# Editing a minibinder against ATP synthase subunit delta

The target was ATP synthase subunit delta from the Bacteroidota/Chlorobiota group.

Target sequence: MLSSKASRRYATALLKIAVENKSVDTVIADIGVMKATFDGSKELILILGNPIVRKEKKLSVLTELFRSRVGKTTWKLIELMAEKDRLALLPGMASDYIRQHNLYAGILEVQITSAFDLDDDQRKNLLAMLAKTTGKKIQAAFMTNPDLRGGVVVRIEDTVIDGSVKHKLEQLQQTMYRTAV

Starting binder sequence: MDLIKELEELIEKLQKKIKKSDDDNESILLSFLIQAYLKKVDLQEGGDEDEEPIKEFIKIVREYLKNQ

Computed backbone of the complex, before any changes:
Amino acid sequence: MLSSKASRRYATALLKIAVENKSVDTVIADIGVMKATFDGSKELILILGNPIVRKEKKLSVLTELFRSRVGKTTWKLIELMAEKDRLALLPGMASDYIRQHNLYAGILEVQITSAFDLDDDQRKNLLAMLAKTTGKKIQAAFMTNPDLRGGVVVRIEDTVIDGSVKHKLEQLQQTMYRTAV
Amino acid sequence: MDLIKELEELIEKLQKKIKKSDDDNESILLSFLIQAYLKKVDLQEGGDEDEEPIKEFIKIVREYLKNQ
Repeated sequence: MLSSKASRRYATALLKIAVENKSVDTVIADIGVMKATFDGSKELILILGNPIVRKEKKLSVLTELFRSRVGKTTWKLIELMAEKDRLALLPGMASDYIRQHNLYAGILEVQITSAFDLDDDQRKNLLAMLAKTTGKKIQAAFMTNPDLRGGVVVRIEDTVIDGSVKHKLEQLQQTMYRTAV
Repeated sequence: MDLIKELEELIEKLQKKIKKSDDDNESILLSFLIQAYLKKVDLQEGGDEDEEPIKEFIKIVREYLKNQ
């Protein structure tokens, strides 16, 4: 059984290095590429978690996917995890890193769902209101769900949130519950 | 001896050497740097880690840096 404590420690170490090397933007971009790939491939996650698959095979797969797309520090961490037979932790480490990075950078990741595609002005206005309400930088994924009866639903991806921020977002969401125009 | 302080001193030396290193040596130093951070995190969060592997790690890296 793989420990989530171990994946958090790898993420913490990588973030500390990124901060001290002034490479935070580069490393979060590396982790973002990896996270998107893991989210898009259950097969990759199953391979990394399969103890029968040799670590050399796992590393070969990761080399083809990521070696040319991530920086030296990120890749060295992957190699070290492979040496310790801990590549199963890699998807969790990517998620943990993003969570820690967002706390470090004051970023709030949100999912915004609306009944219709929002135009550029609507997106800008919504993002500005969210940023003002939360005091945070907003990174949003915009989605549509025609089954919504109007308005906009905002879902927060951060697992830890200040209760006053949550309350302000709920109040803002109530005012956005009006007939879509 | 305070292992966290020793790891911090080691990290500082590794960072300086990495800035001056060629690609092959940089890879080795970066490996040591990441491992030093991992051991520091383990000590700060765990508290019950076996200290002997950490002491041996510090000894090995110090010897490597002397021979640069």

All structures and binding outcomes here were predicted by computation, and none was measured at the bench.

## Variant 1: G47→D

The first edit put an aspartate at the binder's G47, a loop residue with no consistent hold on the target. Predicted binding was enhanced, and this variant became the incumbent.

D47 lay against the target's R9 and formed a salt bridge with it. That arginine already paired with the binder's D42 and E49, so the gain probably came from bringing another carboxylate to a positively charged patch.

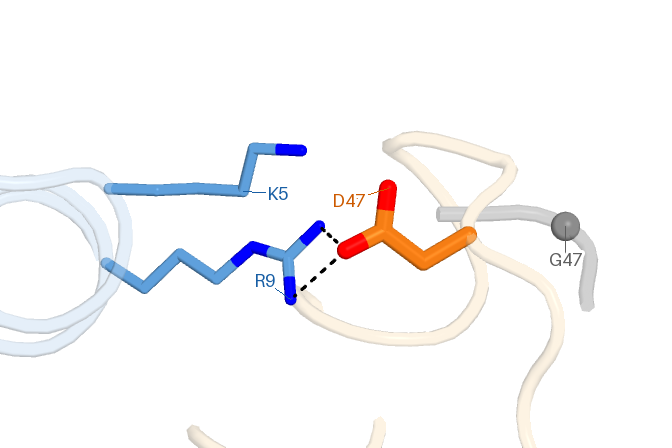
G47→D beside the target's K5 and R9, with the old side chain in gray, the new one in orange and target residues in blue. Only one of the repeated predictions is pictured each time, with dashes for its possible hydrogen bonds; a bond that most other predictions lack is treated as absent in the text.

## Variant 2: Y37→H and Q44→E

Both edits fell in the binder's helix 2. Y37 had rested on the target's K16 and I17 and hydrogen-bonded to E20, while Q44 only grazed K16. Predicted affinity was essentially unaltered, and the incumbent stayed.

H37 kept the tyrosine's partners and added the target's A13, and E44 made a salt bridge with K16. However, the binder's V41 lost touch with A13 and K16, and its Q35 with L80, so gains and losses may have cancelled.

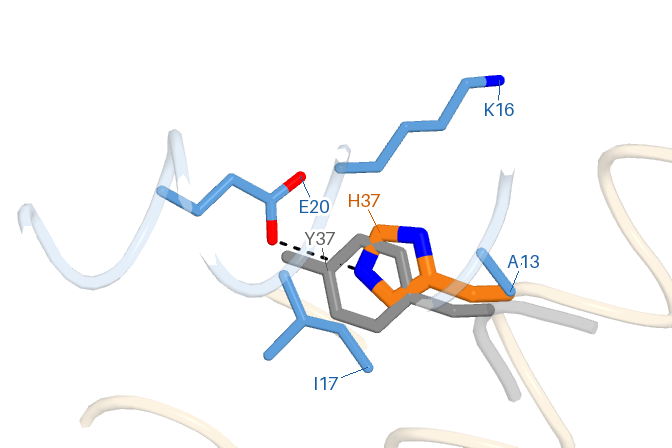
Y37→H with the target's A13, K16, I17 and E20.

## Variant 3: L30→W and E49→D

The binder's L30, in helix 2, had leaned on the target's K72 and K76, and E49, in the loop, had paired with R9. Modelled recognition of the target was far poorer than in the incumbent.

W30 touched both lysines and T73, but the binder's D23 lost its salt bridge with K72, and its S31 came away from K76. The shorter D49 no longer held R9. A bulky ring disturbing its neighbours and a carboxylate falling short were both plausible causes.

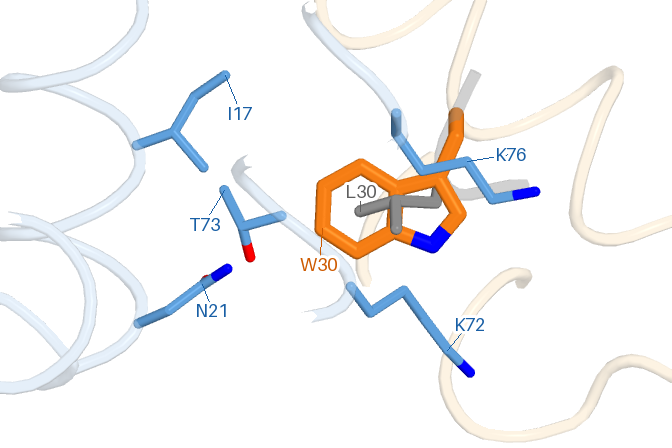
L30→W among the target's I17, N21, K72, T73 and K76.

## Variant 4: Q15→L and Y37→H

Q15, in the binder's helix 1, had hydrogen-bonded to the target's N21, and Y37 had contacted K16, I17 and E20. I'd call this pair a heavy loser for predicted binding.

The binder could not be placed reliably on the target. Since H37 had been tolerated alongside E44, suspicion fell on L15, whose side chain cannot hydrogen-bond, though this variant alone could not settle it.

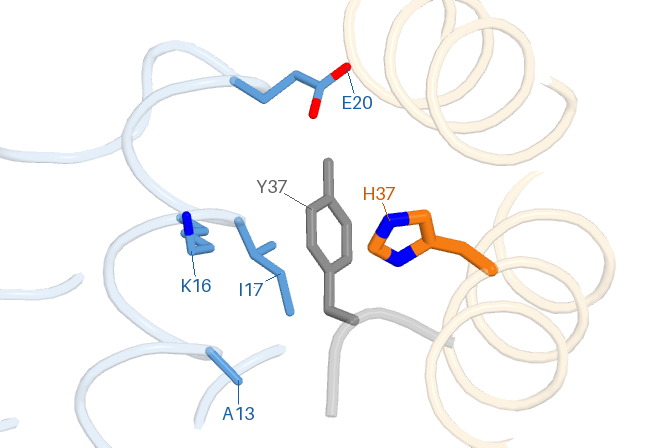
Y37→H near the target's A13, K16, I17 and E20, with the variant superposed on the earlier design's pose.

## Variant 5: S27→G

This edit removed the side chain of the binder's S27, in helix 2, which had hydrogen-bonded to the target's K76. It made for a worse binder in the prediction.

G27 merely brushed K76, and the salt bridge from the binder's D23 to the target's K72 also disappeared. Glycine tends to loosen a helix, which may have mattered in this design as much as the missing hydroxyl.

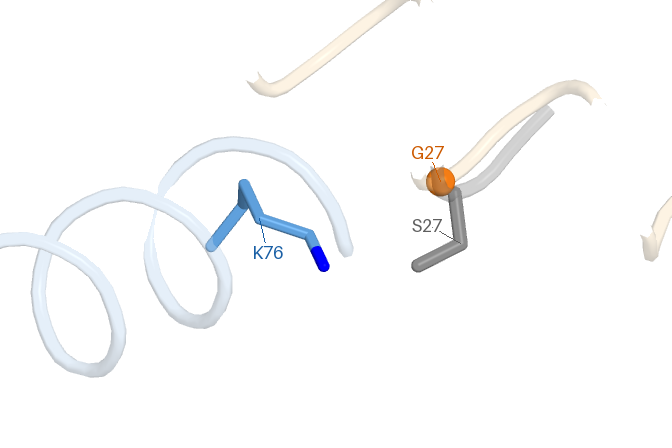
S27→G next to the target's K76.

## Variant 6: V41→I and F57→L

The binder's V41, in helix 2, had sat among the target's R9, T12, A13 and K16. F57, in helix 3, had no lasting contact with the target. Computed binding was enhanced, and this variant became the incumbent, carrying D47 with it.

I41 kept the same partners, and L57 stayed off the interface. The binder's L33 gained contact with the target's I17, while its Y37 lost the hydrogen bond to E20. Isoleucine's extra carbon may have filled the site better, or L57 may have adjusted the binder's own packing. Neither edit was tested alone.

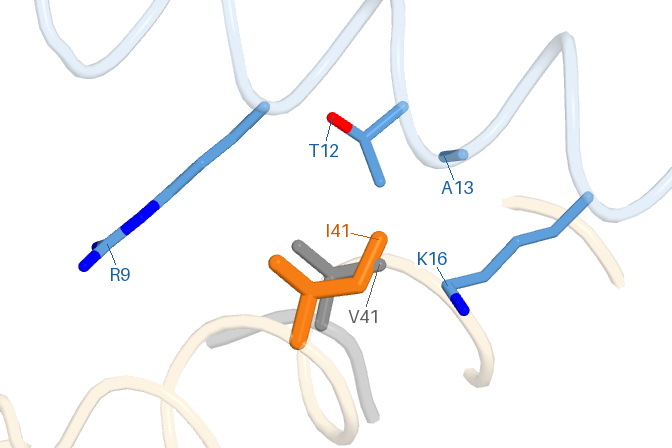
V41→I among the target's R9, T12, A13 and K16.

## Variant 7: S27→G

The glycine edit returned on the new incumbent, where the binder's S27 still hydrogen-bonded to the target's K76. Predicted affinity was about the same, and the serine stayed.

G27 again made only glancing contact with K76, but this time no other contact was lost. The cost of removing the serine apparently depended on the surrounding design, and its hydrogen bond was dispensable here.

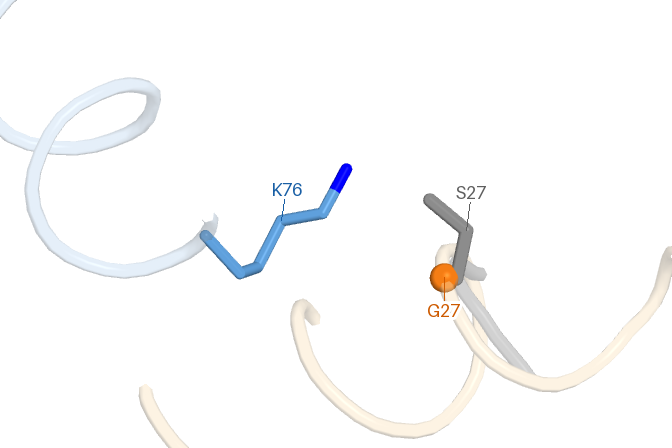
S27→G beside the target's K76.

## Variant 8: L30→Y and D47→N

In the incumbent, the binder's L30 rested on the target's K72, and D47 formed salt bridges with both K5 and R9. With these edits, predicted recognition fell far below the incumbent's.

No trustworthy complex emerged. Asparagine kept the aspartate's shape but removed its charge, while tyrosine put another large ring at position 30. Either could have been responsible.

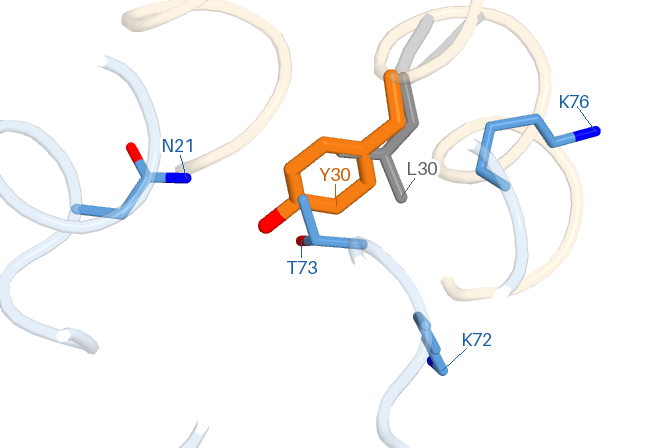
L30→Y with the target's N21, K72, T73 and K76.

## Variant 9: Q15→A

The binder's Q15 had lain against the target's E20 while hydrogen-bonding to N21. I'd call its replacement by alanine a severe loss for modelled binding.

The prediction did not settle on a binding mode. Alanine has neither glutamine's reach nor its amide, and the result suggested that this polar link from helix 1 helped to position the whole binder.

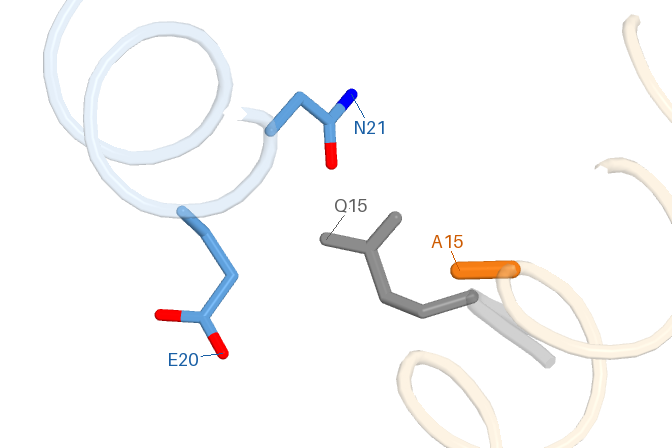
Q15→A near the target's E20 and N21, with the variant overlaid on the earlier design's pose.

## Variant 10: L30→N

Here the binder's L30, which had leaned on the target's K72, became a polar residue of similar size. Against the target, this made for a much worse predicted binder.

N30 touched K76 instead of K72. A lysine offers a long hydrocarbon stem beneath its charge, and leucine probably covered that stem better than an amide could. Asparagine is also a poorer helix former.

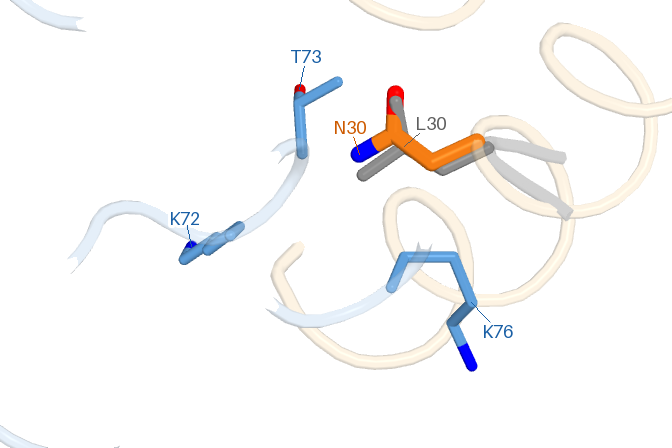
L30→N beside the target's K72, T73 and K76.

## Variant 11: L33→F and E45→A

Both positions lay in the binder's helix 2. L33 had touched the target's I17, and E45 had lain along R9, forming salt bridges with it and R8. Predicted binding was sharply diminished.

There was no dependable pose to inspect. Alanine gave up the charge facing the arginines, and phenylalanine may have been too bulky beside I17, but the effects could not be separated.

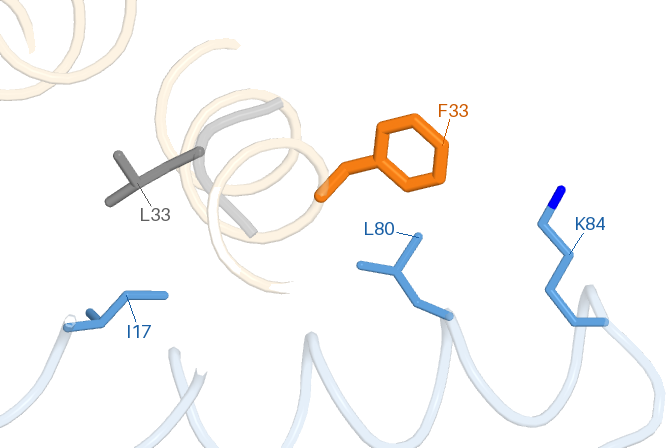
L33→F near the target's I17, L80 and K84, with the variant superposed on the earlier design's pose.

## Variant 12: L30→A and L38→E

Two leucines in the binder's helix 2 changed: L30, which had met the target's K72, and L38, which had covered Y10 and A13. Computed affinity was badly compromised.

The binder's placement became uncertain. Alanine removed most of one hydrophobic side chain, and glutamate brought a charge to a largely nonpolar spot, where shedding its water would be costly. Both may have contributed.

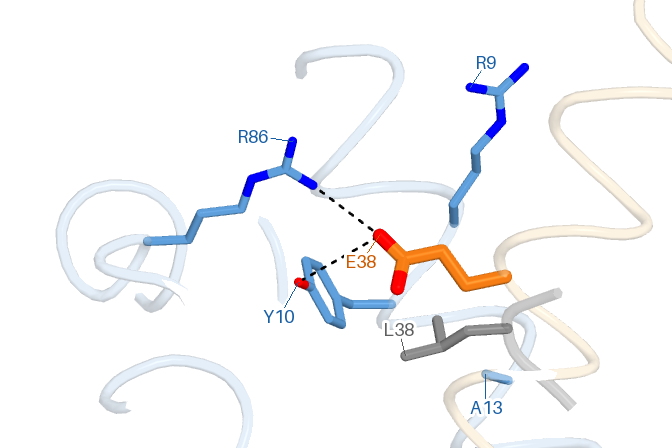
L38→E with the target's R9, Y10, A13 and R86.

## Variant 13: L33→F and E45→D

The binder's L33, next to the target's I17, again became phenylalanine, while E45, the partner of R8 and R9, was shortened but kept its charge. Predicted recognition was much poorer than in the incumbent.

Again no credible arrangement was found, so keeping the charge did not rescue the design. The phenylalanine shared with variant 11 was the simplest explanation, although aspartate might also have been too short for the arginines.

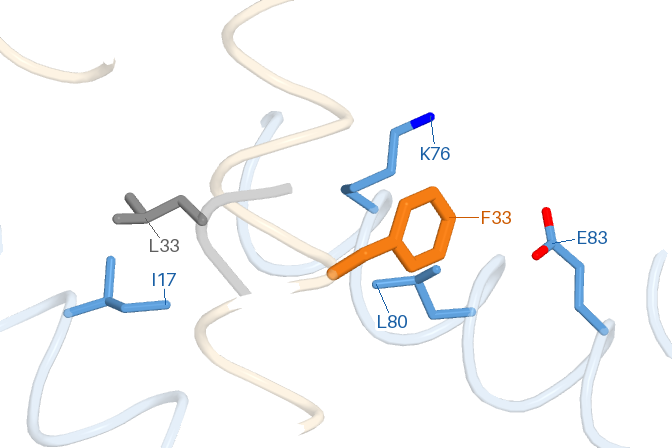
L33→F near the target's I17, K76, L80 and E83, with the variant overlaid on the earlier design's pose.

## Variant 14: Q15→L

Leucine was now the sole edit at the binder's Q15, which had contacted the target's E20 and N21. I'd call it a major loser for predicted binding.

The model could not dock the binder with confidence, so this edit was probably enough to explain variant 4. With both alanine and leucine faring badly, the site seemed to need glutamine's hydrogen bonding more than its bulk.

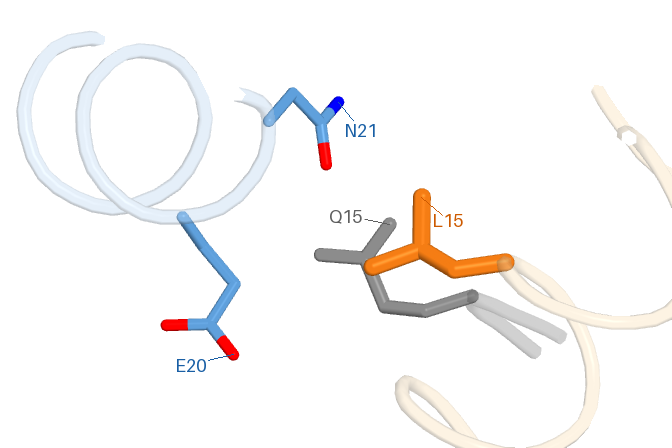
Q15→L by the target's E20 and N21, with the variant superposed on the earlier design's pose.

## Variant 15: S31→V and L33→M

In the binder's helix 2, S31 had sat against the target's K76, and L33 against I17. The pair made for a worse binder in the model.

M33 still reached I17, but V31 scarcely met K76. The binder's S27 also lost its hydrogen bond to K76, and its I41 lost contact with K16. The branched valine may have nudged the helix out of place, though methionine could have shared the blame.

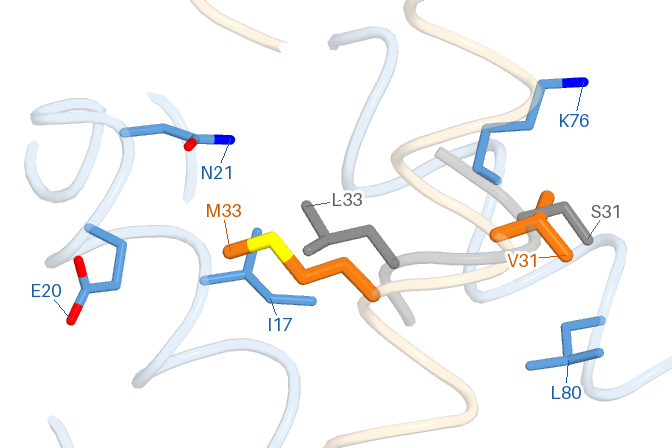
L33→M and S31→V with the target's I17, E20, N21, K76 and L80.

## Variant 16: S27→E

This edit placed a carboxylate where the binder's S27 had hydrogen-bonded to the target's K76. Predicted binding was largely unaffected, and the incumbent stayed.

E27 lay against K76 and formed a salt bridge with it, but also came close to the target's E79. Repulsion from that like charge may have offset the new attraction.

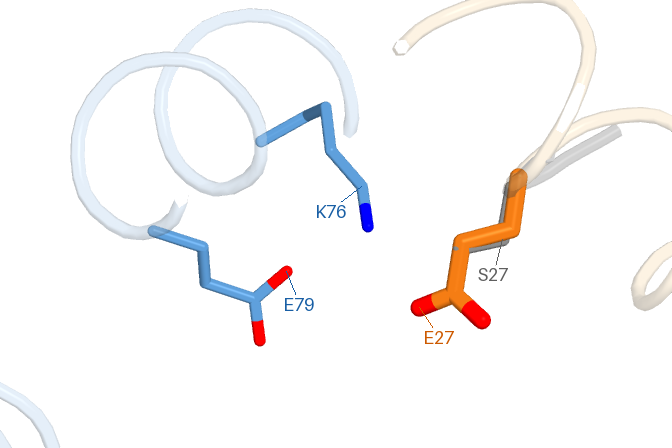
S27→E with the target's K76 and E79.

## Variant 17: I34→Q

The binder's I34, midway along helix 2, had nestled among the target's I17, K76, L77 and L80. With glutamine there, expected affinity was severely compromised.

Q34 kept most of those neighbours but lost L80, and it hydrogen-bonded to the backbone of the target's T73 and L77. The binder's Q15 and Y37 also gained hydrogen bonds to E20. These additions apparently could not repay the cost of putting an amide in a hydrophobic pocket.

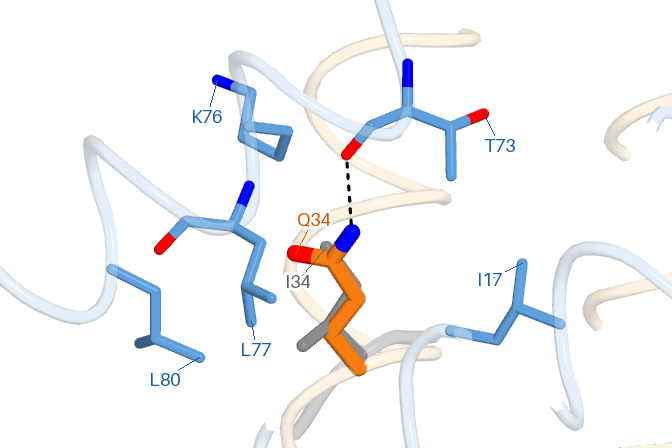
I34→Q among the target's I17, T73, K76, L77 and L80.

## Variant 18: S31→D and L38→A

The binder's S31 had touched the target's K76, and L38 had covered Y10 and A13. Modelled recognition was far weaker than in the incumbent.

The complex was too uncertain to yield contacts. Alanine probably left the nonpolar patch uncovered, and aspartate may have fitted poorly despite the nearby lysine. As in variant 12, the change at position 38 was not isolated.

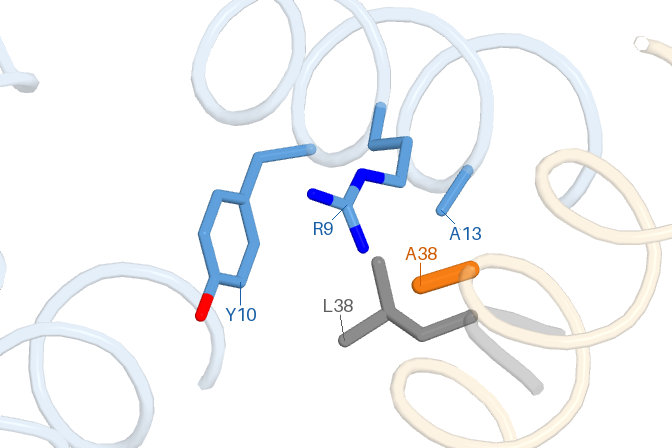
L38→A with the target's R9, Y10 and A13.

## The resulting design

The best design overall was variant 6, carrying G47→D, V41→I and F57→L. It was predicted to bind better than the starting design, with a confidently modelled interface.

Final binder sequence: MDLIKELEELIEKLQKKIKKSDDDNESILLSFLIQAYLKKIDLQEGDDEDEEPIKELIKIVREYLKNQ

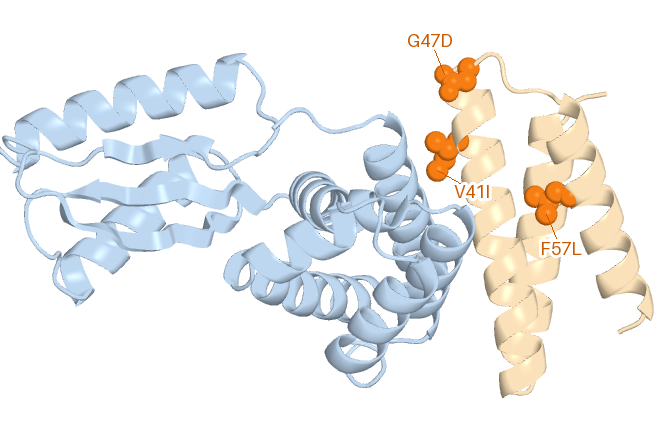
The whole final complex, with the target in pale blue, the binder in pale orange and the side chains that differ from the start as orange spheres.

## What this target wants

The predictions favored a hydrophobic face on the binder's helix 2, laid across the target's helices. The clearest needs were isoleucine at 34, in the pocket formed by the target's I17, K76, L77 and L80, and leucine at 30, against K72. Paired edits also supported leucines at 33 and 38 and isoleucine at 41. On helix 1, the predictions strongly favored glutamine at 15, hydrogen-bonded to the target's N21.

Around that face, the favored design met basic residues with acids: the binder's D42, E45 and D47 faced the target's K5, R8 and R9 patch, and its D23 and E26 faced K72. Of these, only D47 was shown to help by a single edit. Position 27 accepted glutamate, and glycine in one of two settings, while 37 accepted histidine alongside E44.

The predictions argued against polar residues at 30 or 34 and nonpolar ones at 15. Less certainly, they disfavored aromatic rings at 30 or 33, a small or charged residue at 38, and replacing the serine at 31. Extra hydrogen bonds or salt bridges did not by themselves improve predicted binding, particularly when they displaced hydrophobic packing or lay near a like charge.